The starting design was a nanobody set against a DUF6916 domain-containing protein from Pseudomonadota, with both chains numbered sequentially.

Target: MSDCTSDMPVDLACLVAEDFECLLGQSVRLHAADGTLDCVLDGVLRNPYPSGRVQGGFSLQLLAPLAPVFQQGQHQFDHPHRGPMVLFLTPVGRDAQGMRYEIIFN

Starting nanobody: QVQLVESGGGLVQPGGSLRLSCAASGSGVYFLTMGWYRQAPGEQRESVASMRLYGSANYADSVKGRFTISRDNAKNTVALQMNSLKPEDTAVYYCHAFAQPGQRQADYWGQGTQVTVSS

The predicted pose of the binder on its target:
Amino acid sequence: MSDCTSDMPVDLACLVAEDFECLLGQSVRLHAADGTLDCVLDGVLRNPYPSGRVQGGFSLQLLAPLAPVFQQGQHQFDHPHRGPMVLFLTPVGRDAQGMRYEIIFN
Amino acid sequence: QVQLVESGGGLVQPGGSLRLSCAASGSGVYFLTMGWYRQAPGEQRESVASMRLYGSANYADSVKGRFTISRDNAKNTVALQMNSLKPEDTAVYYCHAFAQPGQRQADYWGQGTQVTVSS
């Protein structure tokens, strides 16, 4: 079953970097109680060190507008192929292009 | 653990109203979709209404305009206001949630509450 085309319930422990690489350069939506945040997925970075994941750890690099600022914590992420999931979002800073966030899969 | 508890069922005359309520337990759990299914004797369980955590409501064609779903996301409750009830609405109504209490998503079901529409 292709992870990018499945409607089935997700087990986050089974997600791999490839589940997100199909979204590179695309807008992805995150939710909070008081709004939404449309981000560009501009990186999927593989962790070179051992992790608990069979395929190794990875992280998502997200670029968003400077406002609104989403707080660190769990947010709904709308995966266009896997459906909604709840992921841990970390604001990591801002630059000339916007606000940067990270989601880490260890 | 996730548990769903329904209330509000009962016996009502045609044209009457009932309000179903469902409370979901599970602090810190995201209930991505909550809603209602129903099952009449000898029939398949069917979706009646659903509401995403951050989205619009969806309704079966047979209940549009008569039933209204609402959610209180702070309390993890969902309600179904059922107006203009018909004998065809007679069924056991089940609260349903699609939730992510940890890393694995799953469907959860209540025990059901009987709604009977009869003269």

The binder's CDR3 ran along target Pro9 to Leu12, while Tyr30 and Leu32 in CDR1 and Tyr54 in CDR2 rested on a patch formed largely by the target's strands. All structures and binding outcomes here were computed, and none was tested experimentally. Edits were always in the binder, and "the reference" means the best design up to that point.

## Variant 1

With valine in place of both Leu32 and Tyr54, the binder was predicted to be far weaker, with no reliable pose. Leu32 had touched target Gln76 and Pro84, and Tyr54 had covered target His31 to Ala33 and Gln76. Valine was probably too short at one or both sites.

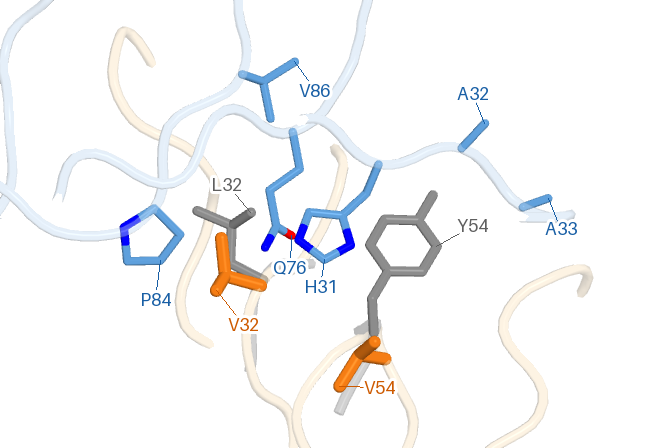
Valines at 32 and 54 overlaid near target His31, Gln76 and Pro84, with old side chains gray, new ones orange and target residues blue. Each close-up shows one of several predicted models, with close polar atoms joined by dashes; a bond that most other predictions lack is treated as absent in the text.

## Variant 2

When tryptophan in place of Gly28 and tyrosine in place of Gln100 were introduced, predicted binding declined sharply, and placement became uncertain. Gly28 had no steady contact, but Gln100 had hydrogen-bonded to the backbone of target Val86, which a rigid ring might not manage.

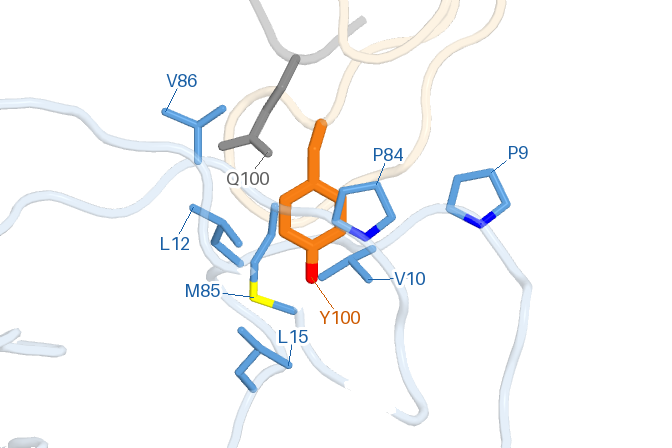
Tyrosine at 100 overlaid near target Leu12 and Val86.

## Variant 3

Arginine in place of Leu53, with tyrosine in place of Phe98, greatly weakened modelled binding and left no dependable pose. Leu53 had only grazed target Gln76, while Phe98 had lain against target Pro9. Either the new charge or the added hydroxyl may have been hard to accommodate.

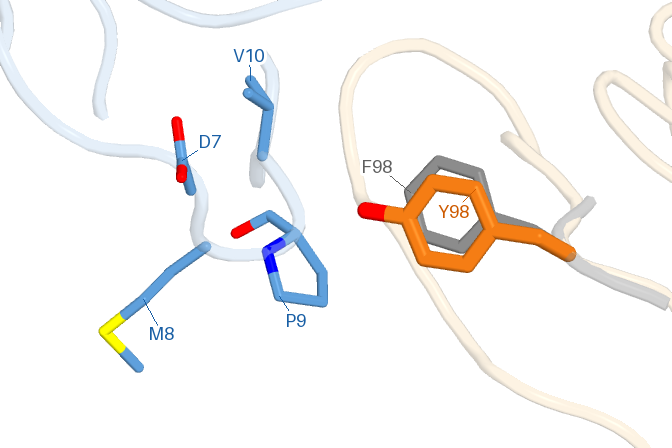
Tyrosine at 98 overlaid near target Asp7 to Val10.

## Variant 4

The predicted effect of leucine in place of Thr33, glycine in place of Ala106 and histidine in place of Asp107 was favorable, and this variant became the reference.

None of the old residues had held a steady contact. His107 now packed against target Asp7 and Pro9 and hydrogen-bonded to that aspartate's backbone, while Leu33 brushed target Asp7 and Gly106 brushed target Pro9. Removing a negative charge near an acidic target segment plausibly helped, though the three edits were never separated.

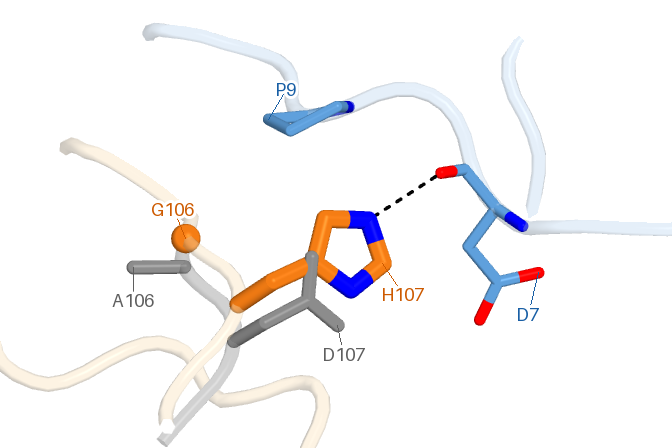
Histidine at 107 and glycine at 106 beside target Asp7 and Pro9.

## Variant 5

Next to the reference, the variant with threonine in place of Ala57 and isoleucine in place of Tyr59 was predicted to bind better, so it took over. Neither CDR2 position touched the target steadily, before or after. The binder's framework residues Tyr37 and Trp109 gained contact with target Thr5, suggesting an indirect effect that the contacts did not explain.

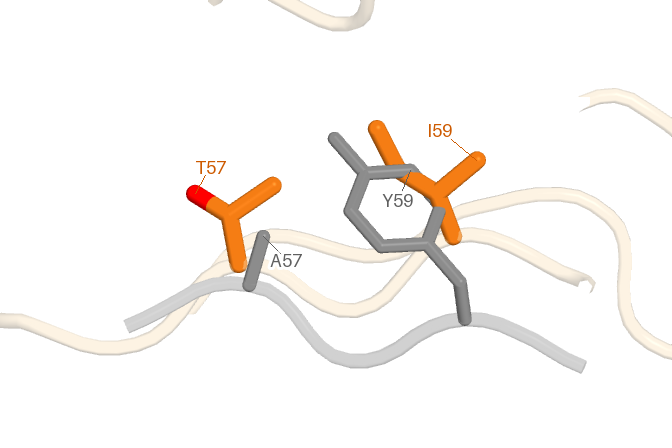
Threonine at 57 and isoleucine at 59, with no target residue close enough to draw.

## Variant 6

Introducing phenylalanine in place of Tyr30 and isoleucine in place of Gly106 lowered predicted binding steeply, and no clear pose emerged. Tyr30 had rested on target Gln74 and Val86, and Gly106 had skimmed target Pro9. A branched side chain at 106 may have crowded that spot or distorted CDR3.

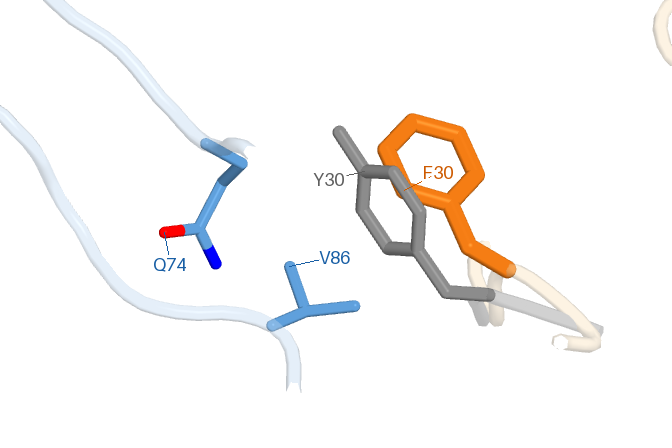
Phenylalanine at 30 overlaid near target Gln74 and Val86.

## Variant 7

Once isoleucine in place of Gln100, leucine in place of Gln103 and phenylalanine in place of Gln105 went in, the model gave a much weaker binder that it could not place reliably.

Gln103 and Gln105 had paired backbone to backbone with target Leu12 and Val10. The side chains of Gln100 and Gln105 had also bonded to the target backbone at Val86, Val10 and Pro84. Hydrophobic side chains cannot make such bonds, which likely mattered.

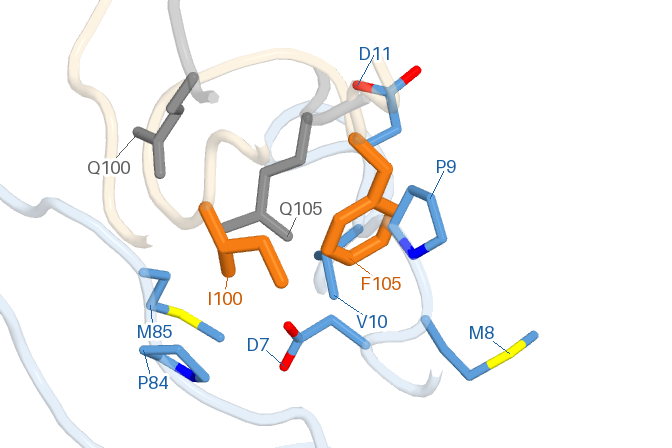
Phenylalanine at 105 and isoleucine at 100 overlaid near target Pro9, Val10 and Pro84.

## Variant 8

With phenylalanine in place of both Tyr30 and Leu32, predicted binding declined. Phe30 kept the contacts with target Gln74 and Val86, pointing to Ile106 as the likelier problem in variant 6.

Phe32 added target Met85 and Val86 to leucine's contacts, but the binder's Tyr37 lost target Cys4 and Thr5, and its Arg52 lost a salt bridge to target Asp7. The larger ring may have gained local packing by shifting the binder.

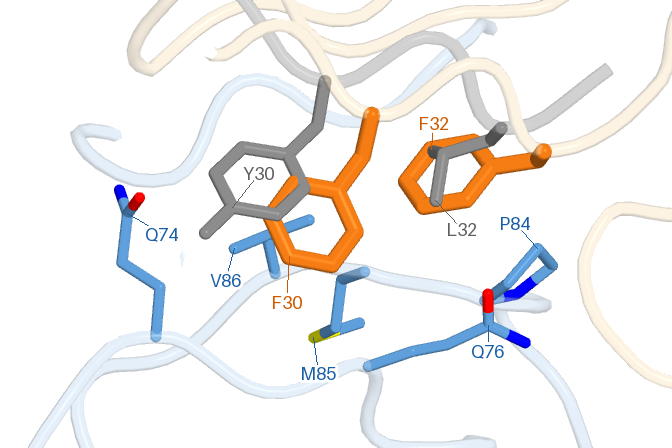
Phenylalanines at 30 and 32 beside target Gln74, Gln76 and Pro84 to Val86.

## Variant 9

Phenylalanine in place of both Leu32 and Tyr54 weakened predicted binding severely. Phe54 still touched target His31, Ala32 and Gln76, while Phe32 traded target Gln76 for Met85 and Val86. The binder's Tyr30 lost target Gln74, and its Tyr37 again lost target Cys4 and Thr5. That repeat cast suspicion on Phe32, although the missing hydroxyl at 54 may have contributed.

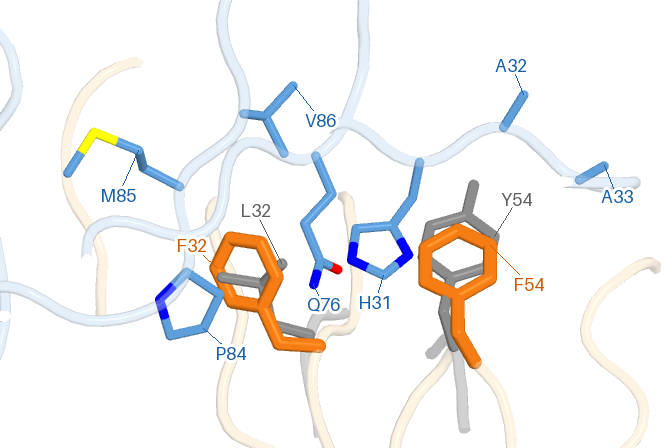
Phenylalanines at 32 and 54 beside target His31, Ala32 and Pro84 to Val86.

## Variant 10

The computed effect of glutamine in place of Tyr54, leucine in place of His96 and tryptophan in place of Gln100 was strongly unfavorable, with no settled pose. The edits removed the ring on target His31 and Ala32, the histidine against target Thr5 and the amide bonded to target Val86. Any of these losses could have mattered.

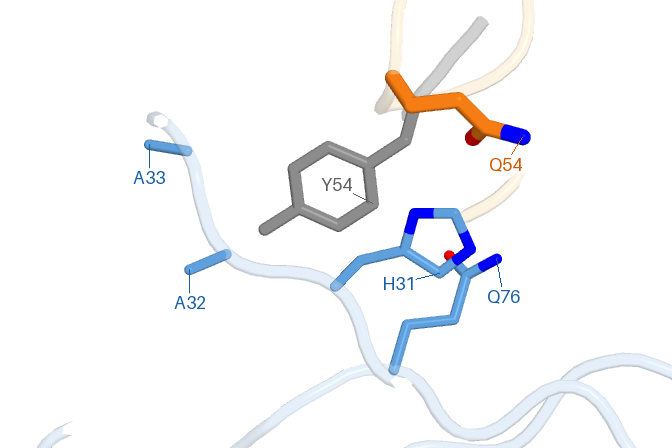
Glutamine at 54 overlaid near target His31 to Ala33 and Gln76.

## Variant 11

Against the reference, the variant with aspartate in place of both Tyr30 and Arg52 was predicted to bind far worse, and its position was unresolved. Reversing the charge at 52 probably turned the salt bridge with target Asp7 into repulsion, while a short acid at 30 offered little to hydrophobic target Val86.

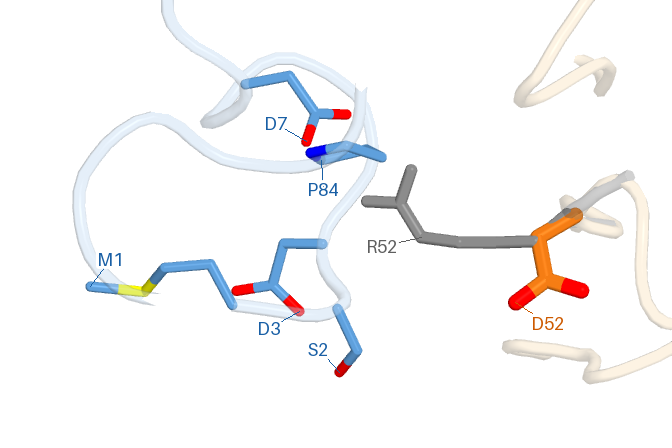
Aspartate at 52 overlaid near target Asp3 and Asp7.

## Variant 12

Introducing glutamate in place of Tyr30 and phenylalanine in place of Leu53 cut predicted binding heavily, leaving no trustworthy pose. An acid again replaced the ring on target Gln74 and Val86, and its extra length presumably could not restore that packing. The added bulk at 53, near target Gln76, was another possible cause.

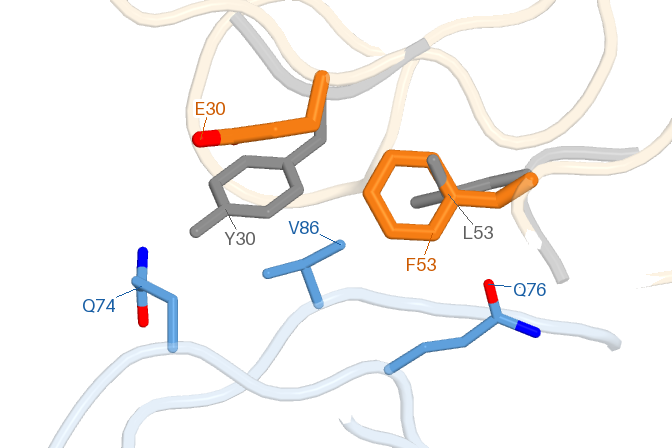
Glutamate at 30 and phenylalanine at 53 overlaid near target Gln74, Gln76 and Val86.

## Variant 13

With isoleucine in place of Leu53 and lysine in place of Tyr54, the binder became far weaker in the model, and its docking was uncertain. The first edit was conservative and at a marginal contact. Suspicion therefore fell more on lysine, a flexible, charged substitute for the flat ring against target His31 and Ala32.

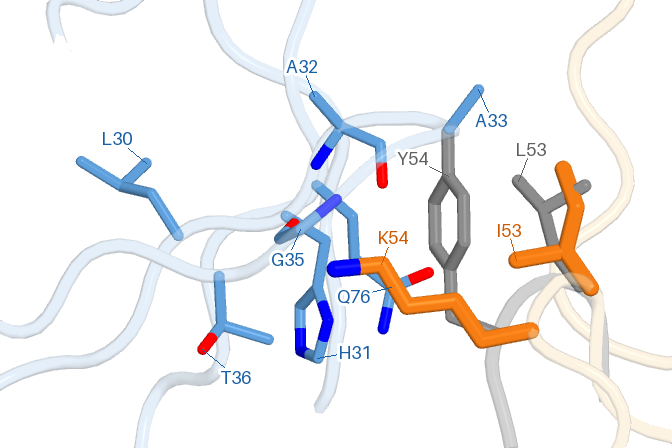
Lysine at 54 and isoleucine at 53 overlaid near target His31 to Ala33 and Gln76.

## Variant 14

When histidine in place of Gln100 and isoleucine in place of Arg104 were introduced, predicted binding fell a long way, without a firm pose. Isoleucine could not keep arginine's salt bridge to target Asp11. Histidine, though polar, may have lacked glutamine's reach to the backbone of target Val86.

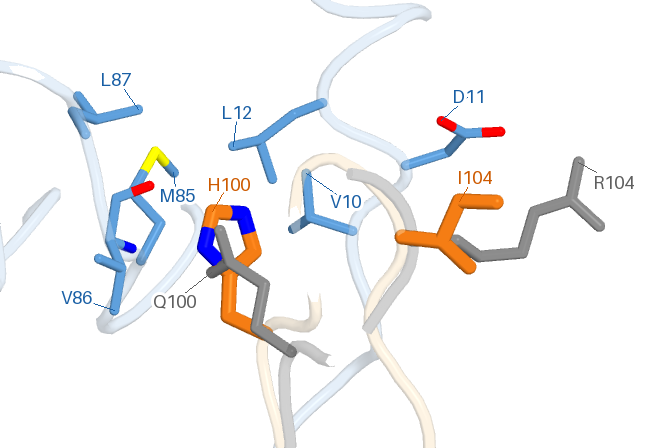
Histidine at 100 and isoleucine at 104 overlaid near target Asp11, Leu12 and Val86.

## Variant 15

Phenylalanine in place of Ser50, alanine in place of Arg52 and threonine in place of Tyr54 greatly weakened computed binding, and no convincing pose remained. Small Ser50 had sat against target Cys4, where a ring might clash. The other edits removed the charge facing target Asp7 and shortened the side chain on target His31.

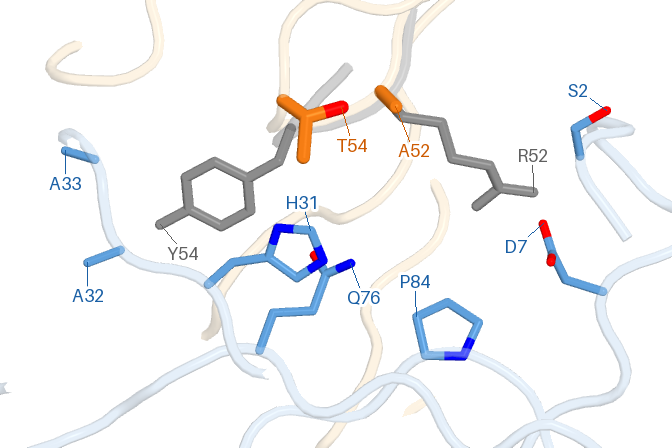
Threonine at 54 and alanine at 52 overlaid near target Asp7, His31 and Gln76.

## Variant 16

The predicted effect of lysine in place of Gln103 and isoleucine in place of His107 was very unfavorable, with the placement left in doubt. Lysine could in principle keep the backbone pairing with target Leu12. Isoleucine, however, could not reproduce the hydrogen bond to target Asp7 made by His107, which had also packed against target Thr5 and Pro9.

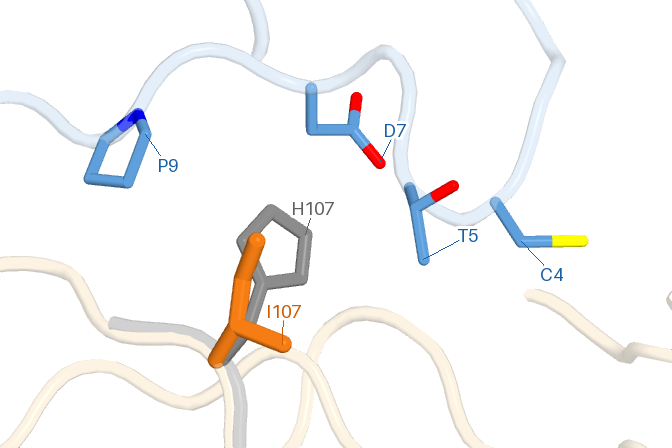
Isoleucine at 107 overlaid near target Thr5, Asp7 and Pro9.

## What this target wants

The best design was variant 5, carrying Leu33, Thr57, Ile59, Gly106 and His107. It was predicted to bind far better than the start, with a confidently modelled interface.

Final nanobody: QVQLVESGGGLVQPGGSLRLSCAASGSGVYFLLMGWYRQAPGEQRESVASMRLYGSTNIADSVKGRFTISRDNAKNTVALQMNSLKPEDTAVYYCHAFAQPGQRQGHYWGQGTQVTVSS

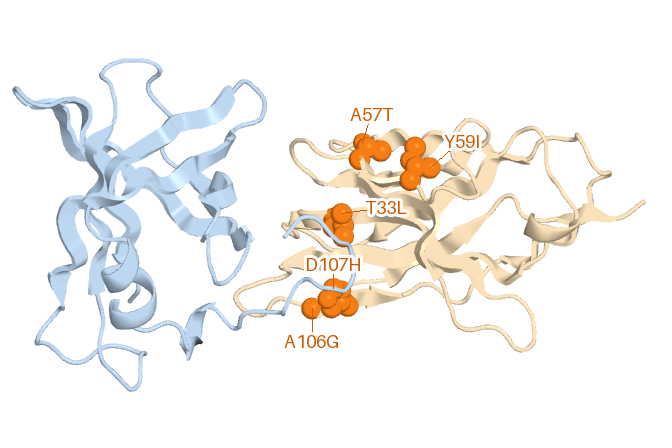
The final complex, with the target pale blue, the binder pale orange and side chains changed from the start as orange spheres.

Edits always came in groups, so preferences at single positions remained inferences. The predictions favored a binder that held the target's Cys4 to Leu12 stretch with polar side chains and backbone pairing. Binder Gln100, Gln103, Gln105 and His107 supplied hydrogen bonds to the target backbone, and Arg52 and Arg104 met target Asp7 and Asp11. Binder Phe98 covered target Asp7 to Pro9, while Leu33, Tyr37, Ser50, His96 and Trp109 gathered around target Cys4 and Thr5.

On the target's strands, the predictions favored a binder with an aromatic ring at 30, a medium-sized leucine at 32 and tyrosine at 54. They disfavored variants with acids at 30 or 52, a smaller or larger residue at 32, bulk at 50 or 106, or hydrophobic replacements for the polar contacts of CDR3.